The surface covered by the binder, on a bacterial alcohol dehydrogenase-like N-terminal domain-containing protein, consisted of hydrophobic side chains, exposed backbone and loops bearing acidic residues. The binder was a 115-residue nanobody, and both chains are numbered sequentially, without an antibody numbering scheme. No affinities were measured; all structures and outcomes were computed predictions.

Target sequence: MSMQHVELKSFGLPREVCKMVDGPKLGSPSADEVNLRIEAAPINPAEILIMEGKYASKPPLPARLGIEGVQTITALGDGVQGFAVGDRVMSMGRANWAQEIKVPASTLIKVSTEAD

Starting nanobody: QVQLVESGGGLVQAGGSLRLSCAASGFTVSTKNMAWYRQAPGKEREWVAAIFSIGDYTKYADSVKGRFTISRDNAKNTVYLQMNSLKPEDTAVYYCYVASLTQYWGQGTQVTVSA

Here is the predicted structure of the unmutated complex.
């Protein structure tokens, strides 16, 4: 199965300009990267401005969305230390409205499980 | 090169306040995602608060939301944790953290909240 994510095709009303698309599966992470499965990705108010074309820094289209997310590490690059597969983390960026993403390990904040 | 030095811990009665400081060197605090963690005796280290380099976005663990505030002062290259309405359950060593390829931690500062 492909990797599903939200794609911004044009600017305008959110329900009209975003589509769920199928993309290629992620490959292995490079030495300083990790692969993440997205557990939750809330809607930041800035997302609405981006979709409507009202954000100062407009992305080139088609664009990925999702500034915030809570994620689980699924793969580690060879140079990554201090993390393990299965760690729950937070990473902010531009692509969290997706099943999986790849990010630099230097962006990660490790979080406690919900048991805390 | 990278150093994090926490200060501001101490003994305080329940309901009181403390402000922790994390002075950073070897990098600029505004360019990195930074966080506070804490570890109580016999427990695993747990995340408390984070401040992200993108925007002024901050996040908090549910147990401290509404009582603690993370902030940074770029001129002093320092990150703060303002802790209000302290409870005995907040007693722990508090650690400053910066995200990098290698995780960097401060030495910790003890916070003790008495009933």
């Amino acid at each position: 199965m492909s990797m599903q994510h939200v794609e911004l095709k044009s600017f305008g009303l959110p329900r009209e300009v975003c589509k769920m698309v199928d993309g290629p599966k992620l490959g292995s992470p490079s030495a300083d990267e990790v692969n993440l499965r997205i557990e939750a990705a809330p809607i930041n108010p800035a997302e609405i401005l981006i979709m409507e074309g009202k954000y100062a820094s407009k992305p080139p289209l088609p664009a990925r969305l999702g500034i915030e997310g809570v994620q689980t590490i699924t793969a580690l690059g060879d140079g990554v230390q201090g993390f393990a597969v299965g760690d729950r983390v937070m990473s902010m960026g531009r692509a969290n409205w997706a099943q999986e993403i790849k990010v630099p390990a230097s962006t990660l904040i490790k979080v406690s499980t919900e048991a805390d | 090169q990278v150093q994090l030095v926490e200060s501001g811990g101490g003994l305080v009665q329940a309901g009181g306040s403390l402000r922790l400081s994390c002075a950073a060197s070897g990098f600029t605090v505004s360019t990195k995602n930074m966080a506070w963690y804490r570890q109580a005796p016999g427990k695993e280290r747990e995340w408390v608060a984070a401040i992200f380099s993108i925007g002024d976005y901050t996040k908090y663990a549910d147990s401290v939301k509404g009582r603690f505030t993370i902030s940074r002062d770029n001129a002093k290259n320092t990150v703060y944790l303002q802790m209000n309405s302290l409870k005995p359950e907040d007693t722990a060593v508090y650690y400053c953290y910066v995200a990098s390829l290698t995780q960097y931690w401060g030495q910790g500062t003890q916070v003790t909240v008495s009933a």

In the starting model, binder residues N33, A35, A50, F52 and Y97 surrounded target I109, while W47, F52, Y57 and K59 of the binder together covered target M90 and M92. Hydrogen bonds to the target backbone and a salt bridge to target E68 supplemented this packing. Each trial was compared with the working design, the best sequence so far, and all mutations were in the binder.

With A35G+L101I applied, predicted binding was greatly reduced. Binder A35 in CDR1 had rested on target I109, and binder L101 in CDR3 on target D32. The variant could not be placed reliably, so its contacts were unknown. Glycine may have left a cavity, but neither mutation was tested alone.

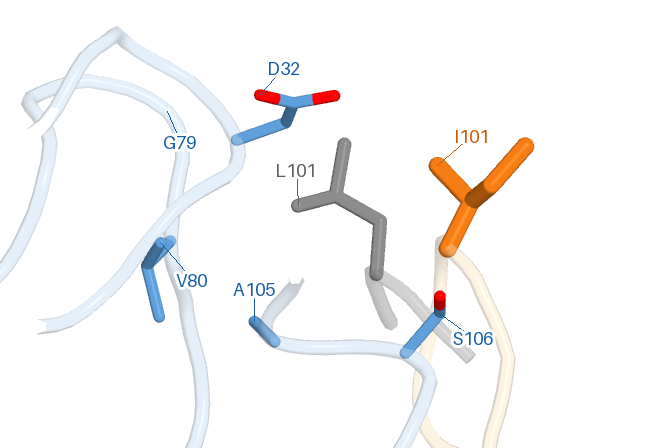
L101I is overlaid on the earlier pose, with the old side chain in gray, the new in orange, and target D32, G79, V80, A105 and S106 in blue. Here and below, any dashes link polar atoms that lie close in one sampled model; a bond that most other predictions lack is treated as absent in the text.

With N33G+K59W, the modelled binder appeared to bind far less tightly and had no dependable pose. Binder N33 in CDR1 had touched target I109 and hydrogen-bonded to the backbone of T107, while binder K59 in CDR2 had touched target M90 and formed the salt bridge. Glycine has no side chain to offer a hydrogen bond and tryptophan no charge, so either loss may have mattered.

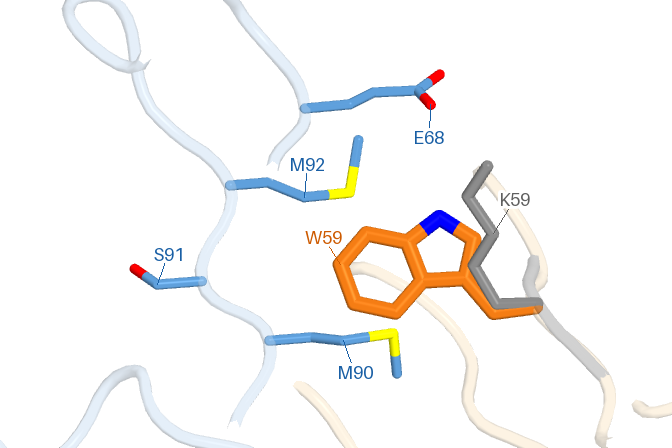
K59W is overlaid on the earlier pose beside target E68, M90, S91 and M92.

The Y57G+L101I mutant was computationally classified as strongly affinity-reducing. Binder Y57 in CDR2 had lain against target I67 and M92. Glycine removed that aromatic surface, while isoleucine reshaped the side chain facing target D32. With the variant's position uncertain, lost packing was only a plausible explanation.

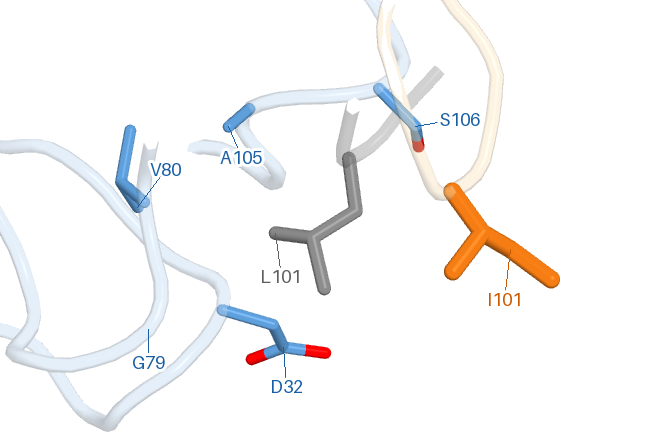
L101I is superimposed on the earlier pose near target D32, G79, V80, A105 and S106.

Predicted binding strength for A35R+I54Y seemed much lower than for the working design, and no trustworthy arrangement emerged. Arginine put a long, charged side chain where a methyl group had met target I109, presumably a poor fit. Binder I54 in CDR2 had only grazed target M92 and G93, although a tyrosine there could also have interfered.

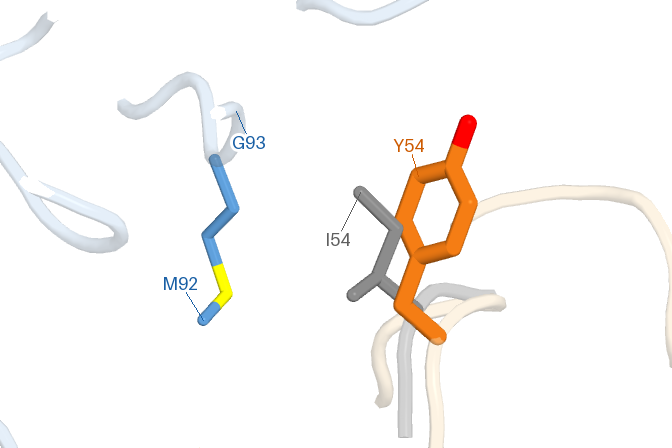
I54Y is overlaid on the earlier pose beside target M92 and G93.

With A35Y+L101V applied, binding was expected to fall sharply. Tyrosine may have crowded the space that alanine had occupied beside target I109, and the shorter valine may have failed to reach target D32. The modelled complex was too uncertain to confirm either idea.

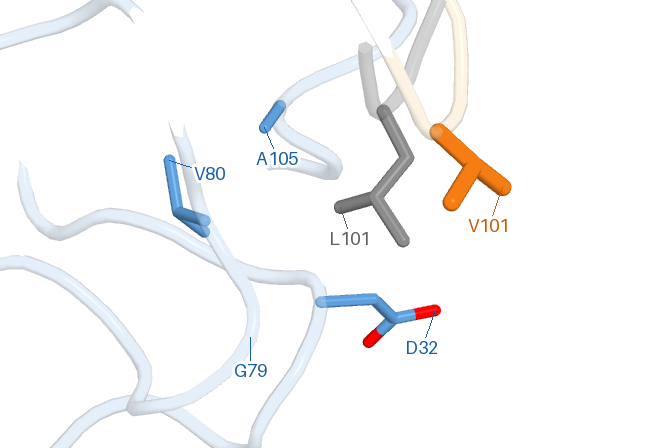
L101V is superimposed on the earlier pose near target D32, G79, V80 and A105.

With F52W+L101Y, the binder was predicted to bind much less tightly, and its placement was unresolved. Binder F52 in CDR2 had bridged target M90, M92 and I109, where the larger indole may not have fitted. The accompanying tyrosine also added bulk near target D32.

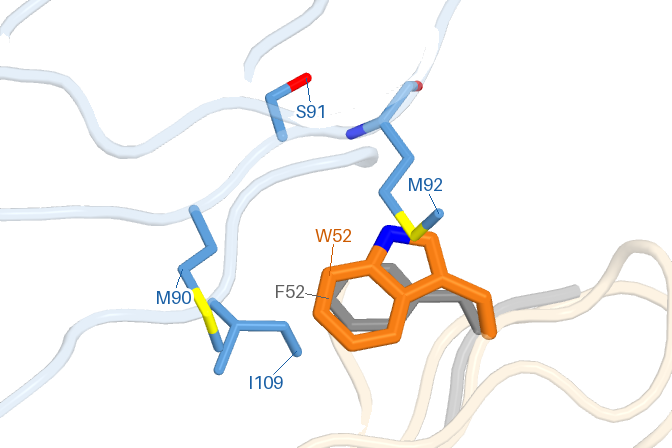
F52W is overlaid on the earlier pose among target M90, S91, M92 and I109.

Y57T+Y97E was classed by prediction as strongly affinity-reducing, with no reliable new contacts. Binder Y97 in CDR3 had touched target I109 and hydrogen-bonded to the backbone of L108. Glutamate there may have required costly burial of a charge, while threonine removed the ring that had covered target I67 and M92.

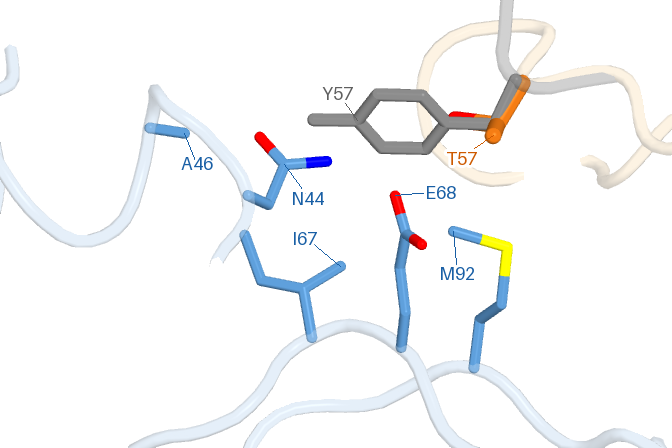
Y57T is superimposed on the earlier pose near target N44, A46, I67, E68 and M92.

Computed binding strength for K59N+A99F seemed far below that of the working design, still the starting sequence. Asparagine could not retain the salt bridge to target E68, and phenylalanine replaced a small CDR3 residue lying against target S106. Lost charge and crowding were both possible causes, but no credible pose distinguished them.

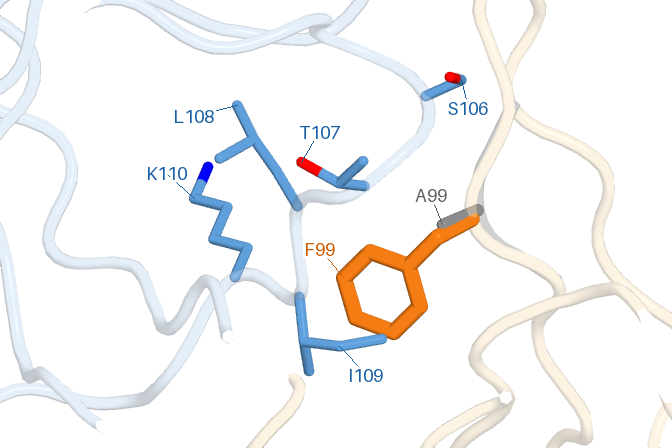
A99F is overlaid on the earlier pose alongside target S106 through K110.

With K59Y+S100M applied, predicted binding was enhanced, and this variant became the working design. Binder Y59 exchanged the salt bridge for a hydrogen bond to target E68, kept contact with target M90 and also reached M92. A ring bearing a hydroxyl plausibly suited this boundary between methionines and a carboxylate. Binder M100 in CDR3, like the serine before it, only brushed target A105 and S106. Elsewhere, binder I54 gained packing against target G93, and binder Y97 lost its hydrogen bond to target L108. The contacts pointed to the tyrosine, although the trial did not isolate it.

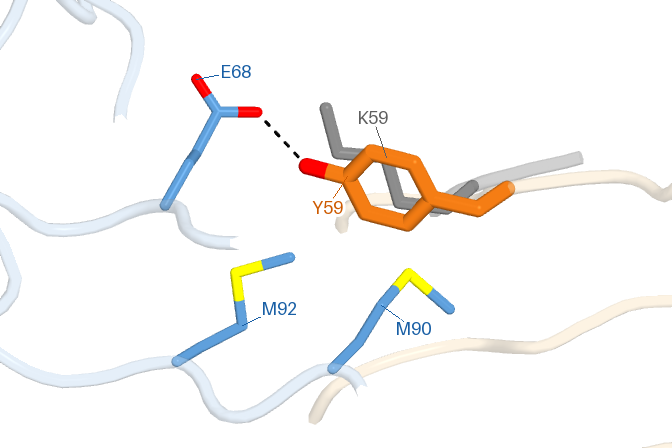
K59Y is shown with target E68, M90 and M92.

With Y57T+Y59I, the modelled binder appeared to bind far less tightly. In the working design, binder Y57 had hydrogen-bonded to target N44 and touched I67, whereas threonine met only target M92. Isoleucine at binder position 59 retained target M90 but lost E68 and M92. Binder I54 and Q103 also lost packing against target M92 and G82, respectively. The shorter side chains apparently could not span both polar and hydrophobic partners.

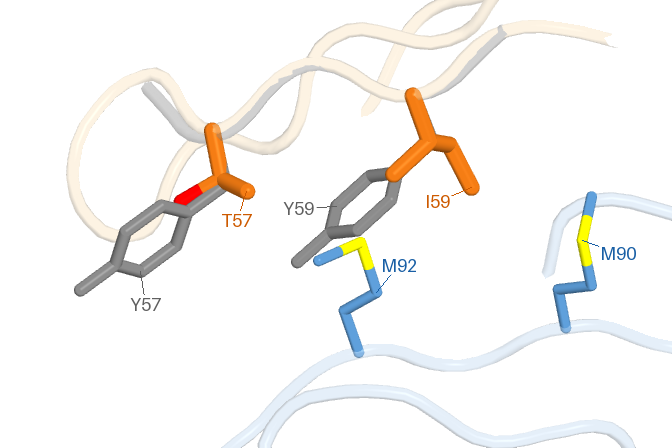
Y57T and Y59I are shown with target M90 and M92, the earlier binder overlaid on the new pose.

The M100S+T102Q mutant was computationally classified as affinity-enhancing and was carried forward. The restored binder S100 formed a backbone-to-backbone hydrogen bond with target S106, which methionine had scarcely contacted. Binder position 102 made no persistent contact before or after. Binder A99 gained packing against target T107, and binder Q103 moved its hydrogen bond from the backbone of target G82 to that of Q81. CDR3 seemed to have settled differently, through either mutation or both.

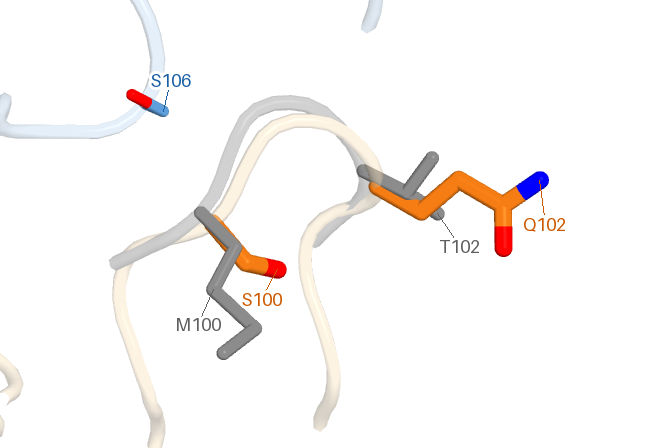
M100S and T102Q are shown with target S106.

Predicted binding strength for Y59I+A99G seemed much lower than for the new working design, and the pose was doubtful. Isoleucine lacked the hydroxyl that had engaged target E68. Glycine removed the methyl group beside target T107 and may have loosened CDR3.

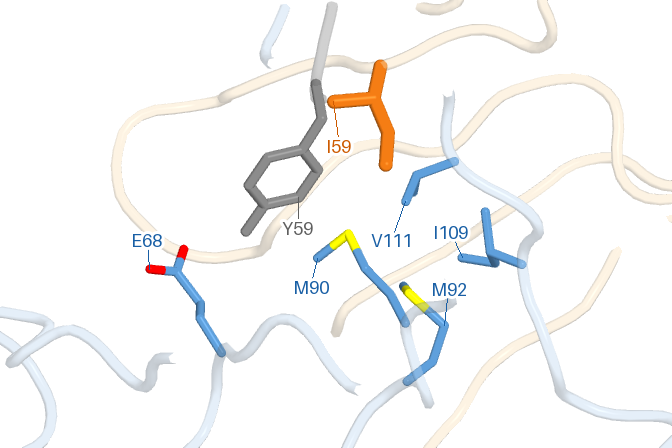
Y59I is shown with target E68, M90, M92, I109 and V111.

With Y59Q+S100D applied, binding was expected to be greatly reduced. Glutamine could still form hydrogen bonds but offered no ring to target M90 and M92. Aspartate added charge where the binder backbone had paired with target S106, possibly disturbing that contact, although no secure pose was obtained.

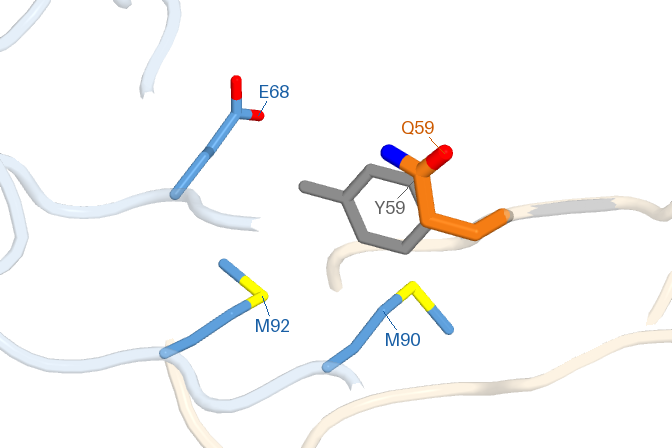
Y59Q is overlaid on the earlier pose beside target E68, M90 and M92.

With N33M+A35Y, the binder was predicted to bind far less tightly and could not be positioned with confidence. Methionine lacked the amide that had bonded to the backbone of target T107, and both mutations added bulk around target I109, where space was probably limited.

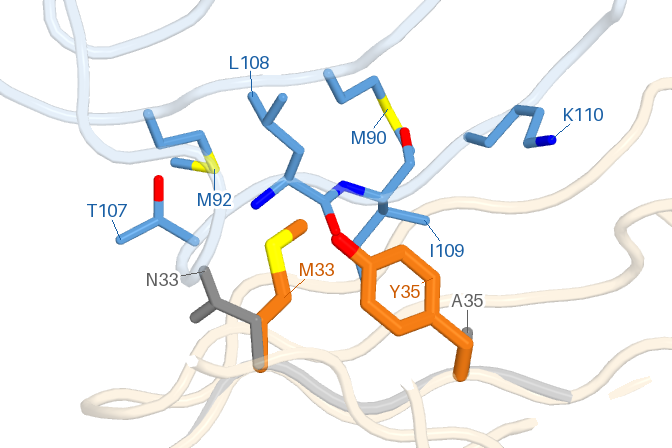
N33M and A35Y are superimposed on the earlier pose near target M90, M92 and T107 through K110.

A50L+S100N was classed by prediction as strongly affinity-reducing, leaving the interface undefined. Binder A50 in CDR2 had also adjoined target I109, and leucine may have overfilled that space. Binder S100 had engaged target S106 through backbone atoms, so its contacts did not explain any cost of asparagine.

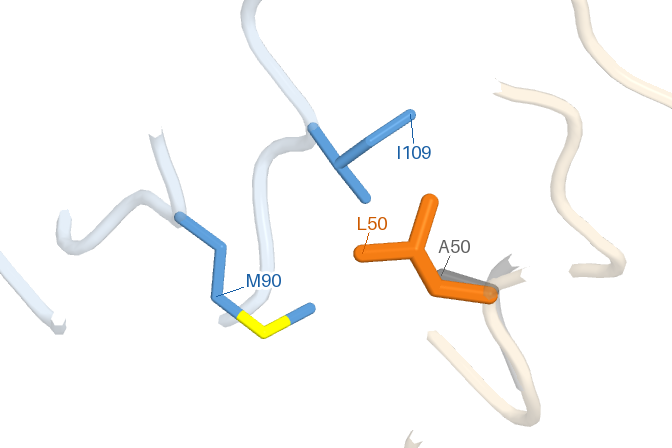
A50L is overlaid on the earlier pose beside target M90 and I109.

Computed binding strength for A35G+Q103E seemed far lower than for the working design, without a convincing pose. Glycine removed the methyl group against target I109. Binder Q103 in CDR3 had lain on target G82 and F83 and bonded to the backbone of Q81, a setting that may have disfavored glutamate, which is charged and lacks the amide donor.

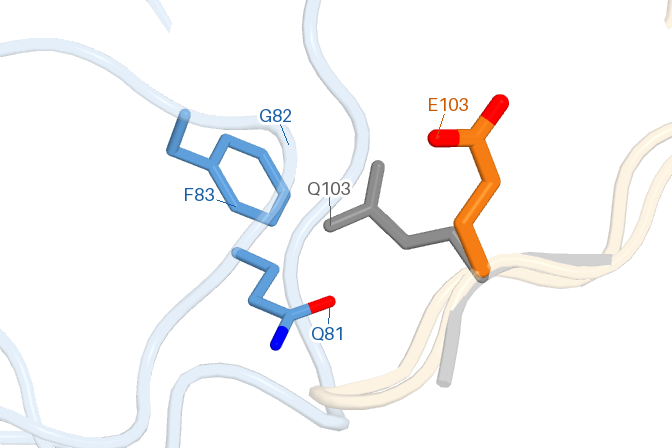
Q103E is superimposed on the earlier pose near target Q81, G82 and F83.

The best design overall carried K59Y+T102Q, with binder position 100 returned to serine. It was predicted to bind far better than the start, with moderate confidence in its interface.

Final nanobody: QVQLVESGGGLVQAGGSLRLSCAASGFTVSTKNMAWYRQAPGKEREWVAAIFSIGDYTYYADSVKGRFTISRDNAKNTVYLQMNSLKPEDTAVYYCYVASLQQYWGQGTQVTVSA

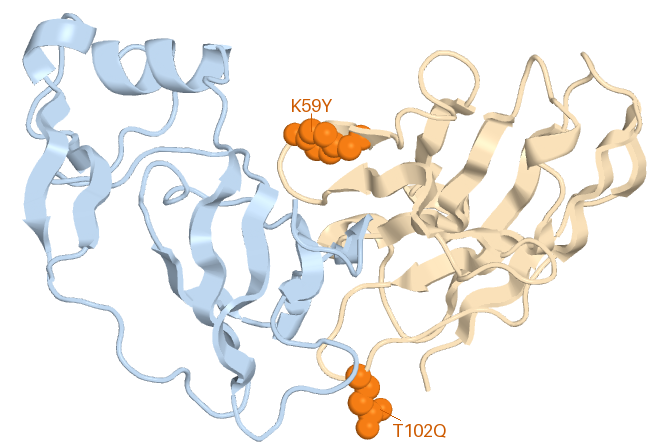
The final complex is shown with the target in pale blue, the binder in pale orange, and the K59Y and T102Q side chains as orange spheres.

Taken together, the predictions favored a close fit around target I109, with alanines at binder positions 35 and 50 alongside aromatic F52 and Y97. The binder's framework contributed W47 against target M90 and V111, and Y37 bonded to the backbone of target K110. Tyrosines at binder positions 57 and 59 combined methionine packing with hydrogen bonds to target N44 and E68, respectively. Neutral amides at binder positions 33 and 103 engaged the target backbone, while small binder residues A99 and S100 lay against target T107 and S106. Because mutations came in pairs, individual penalties remained inferences, but the predictions disfavored added bulk or charge around target I109, glycine at contacting positions, and shorter replacements for the interface tyrosines.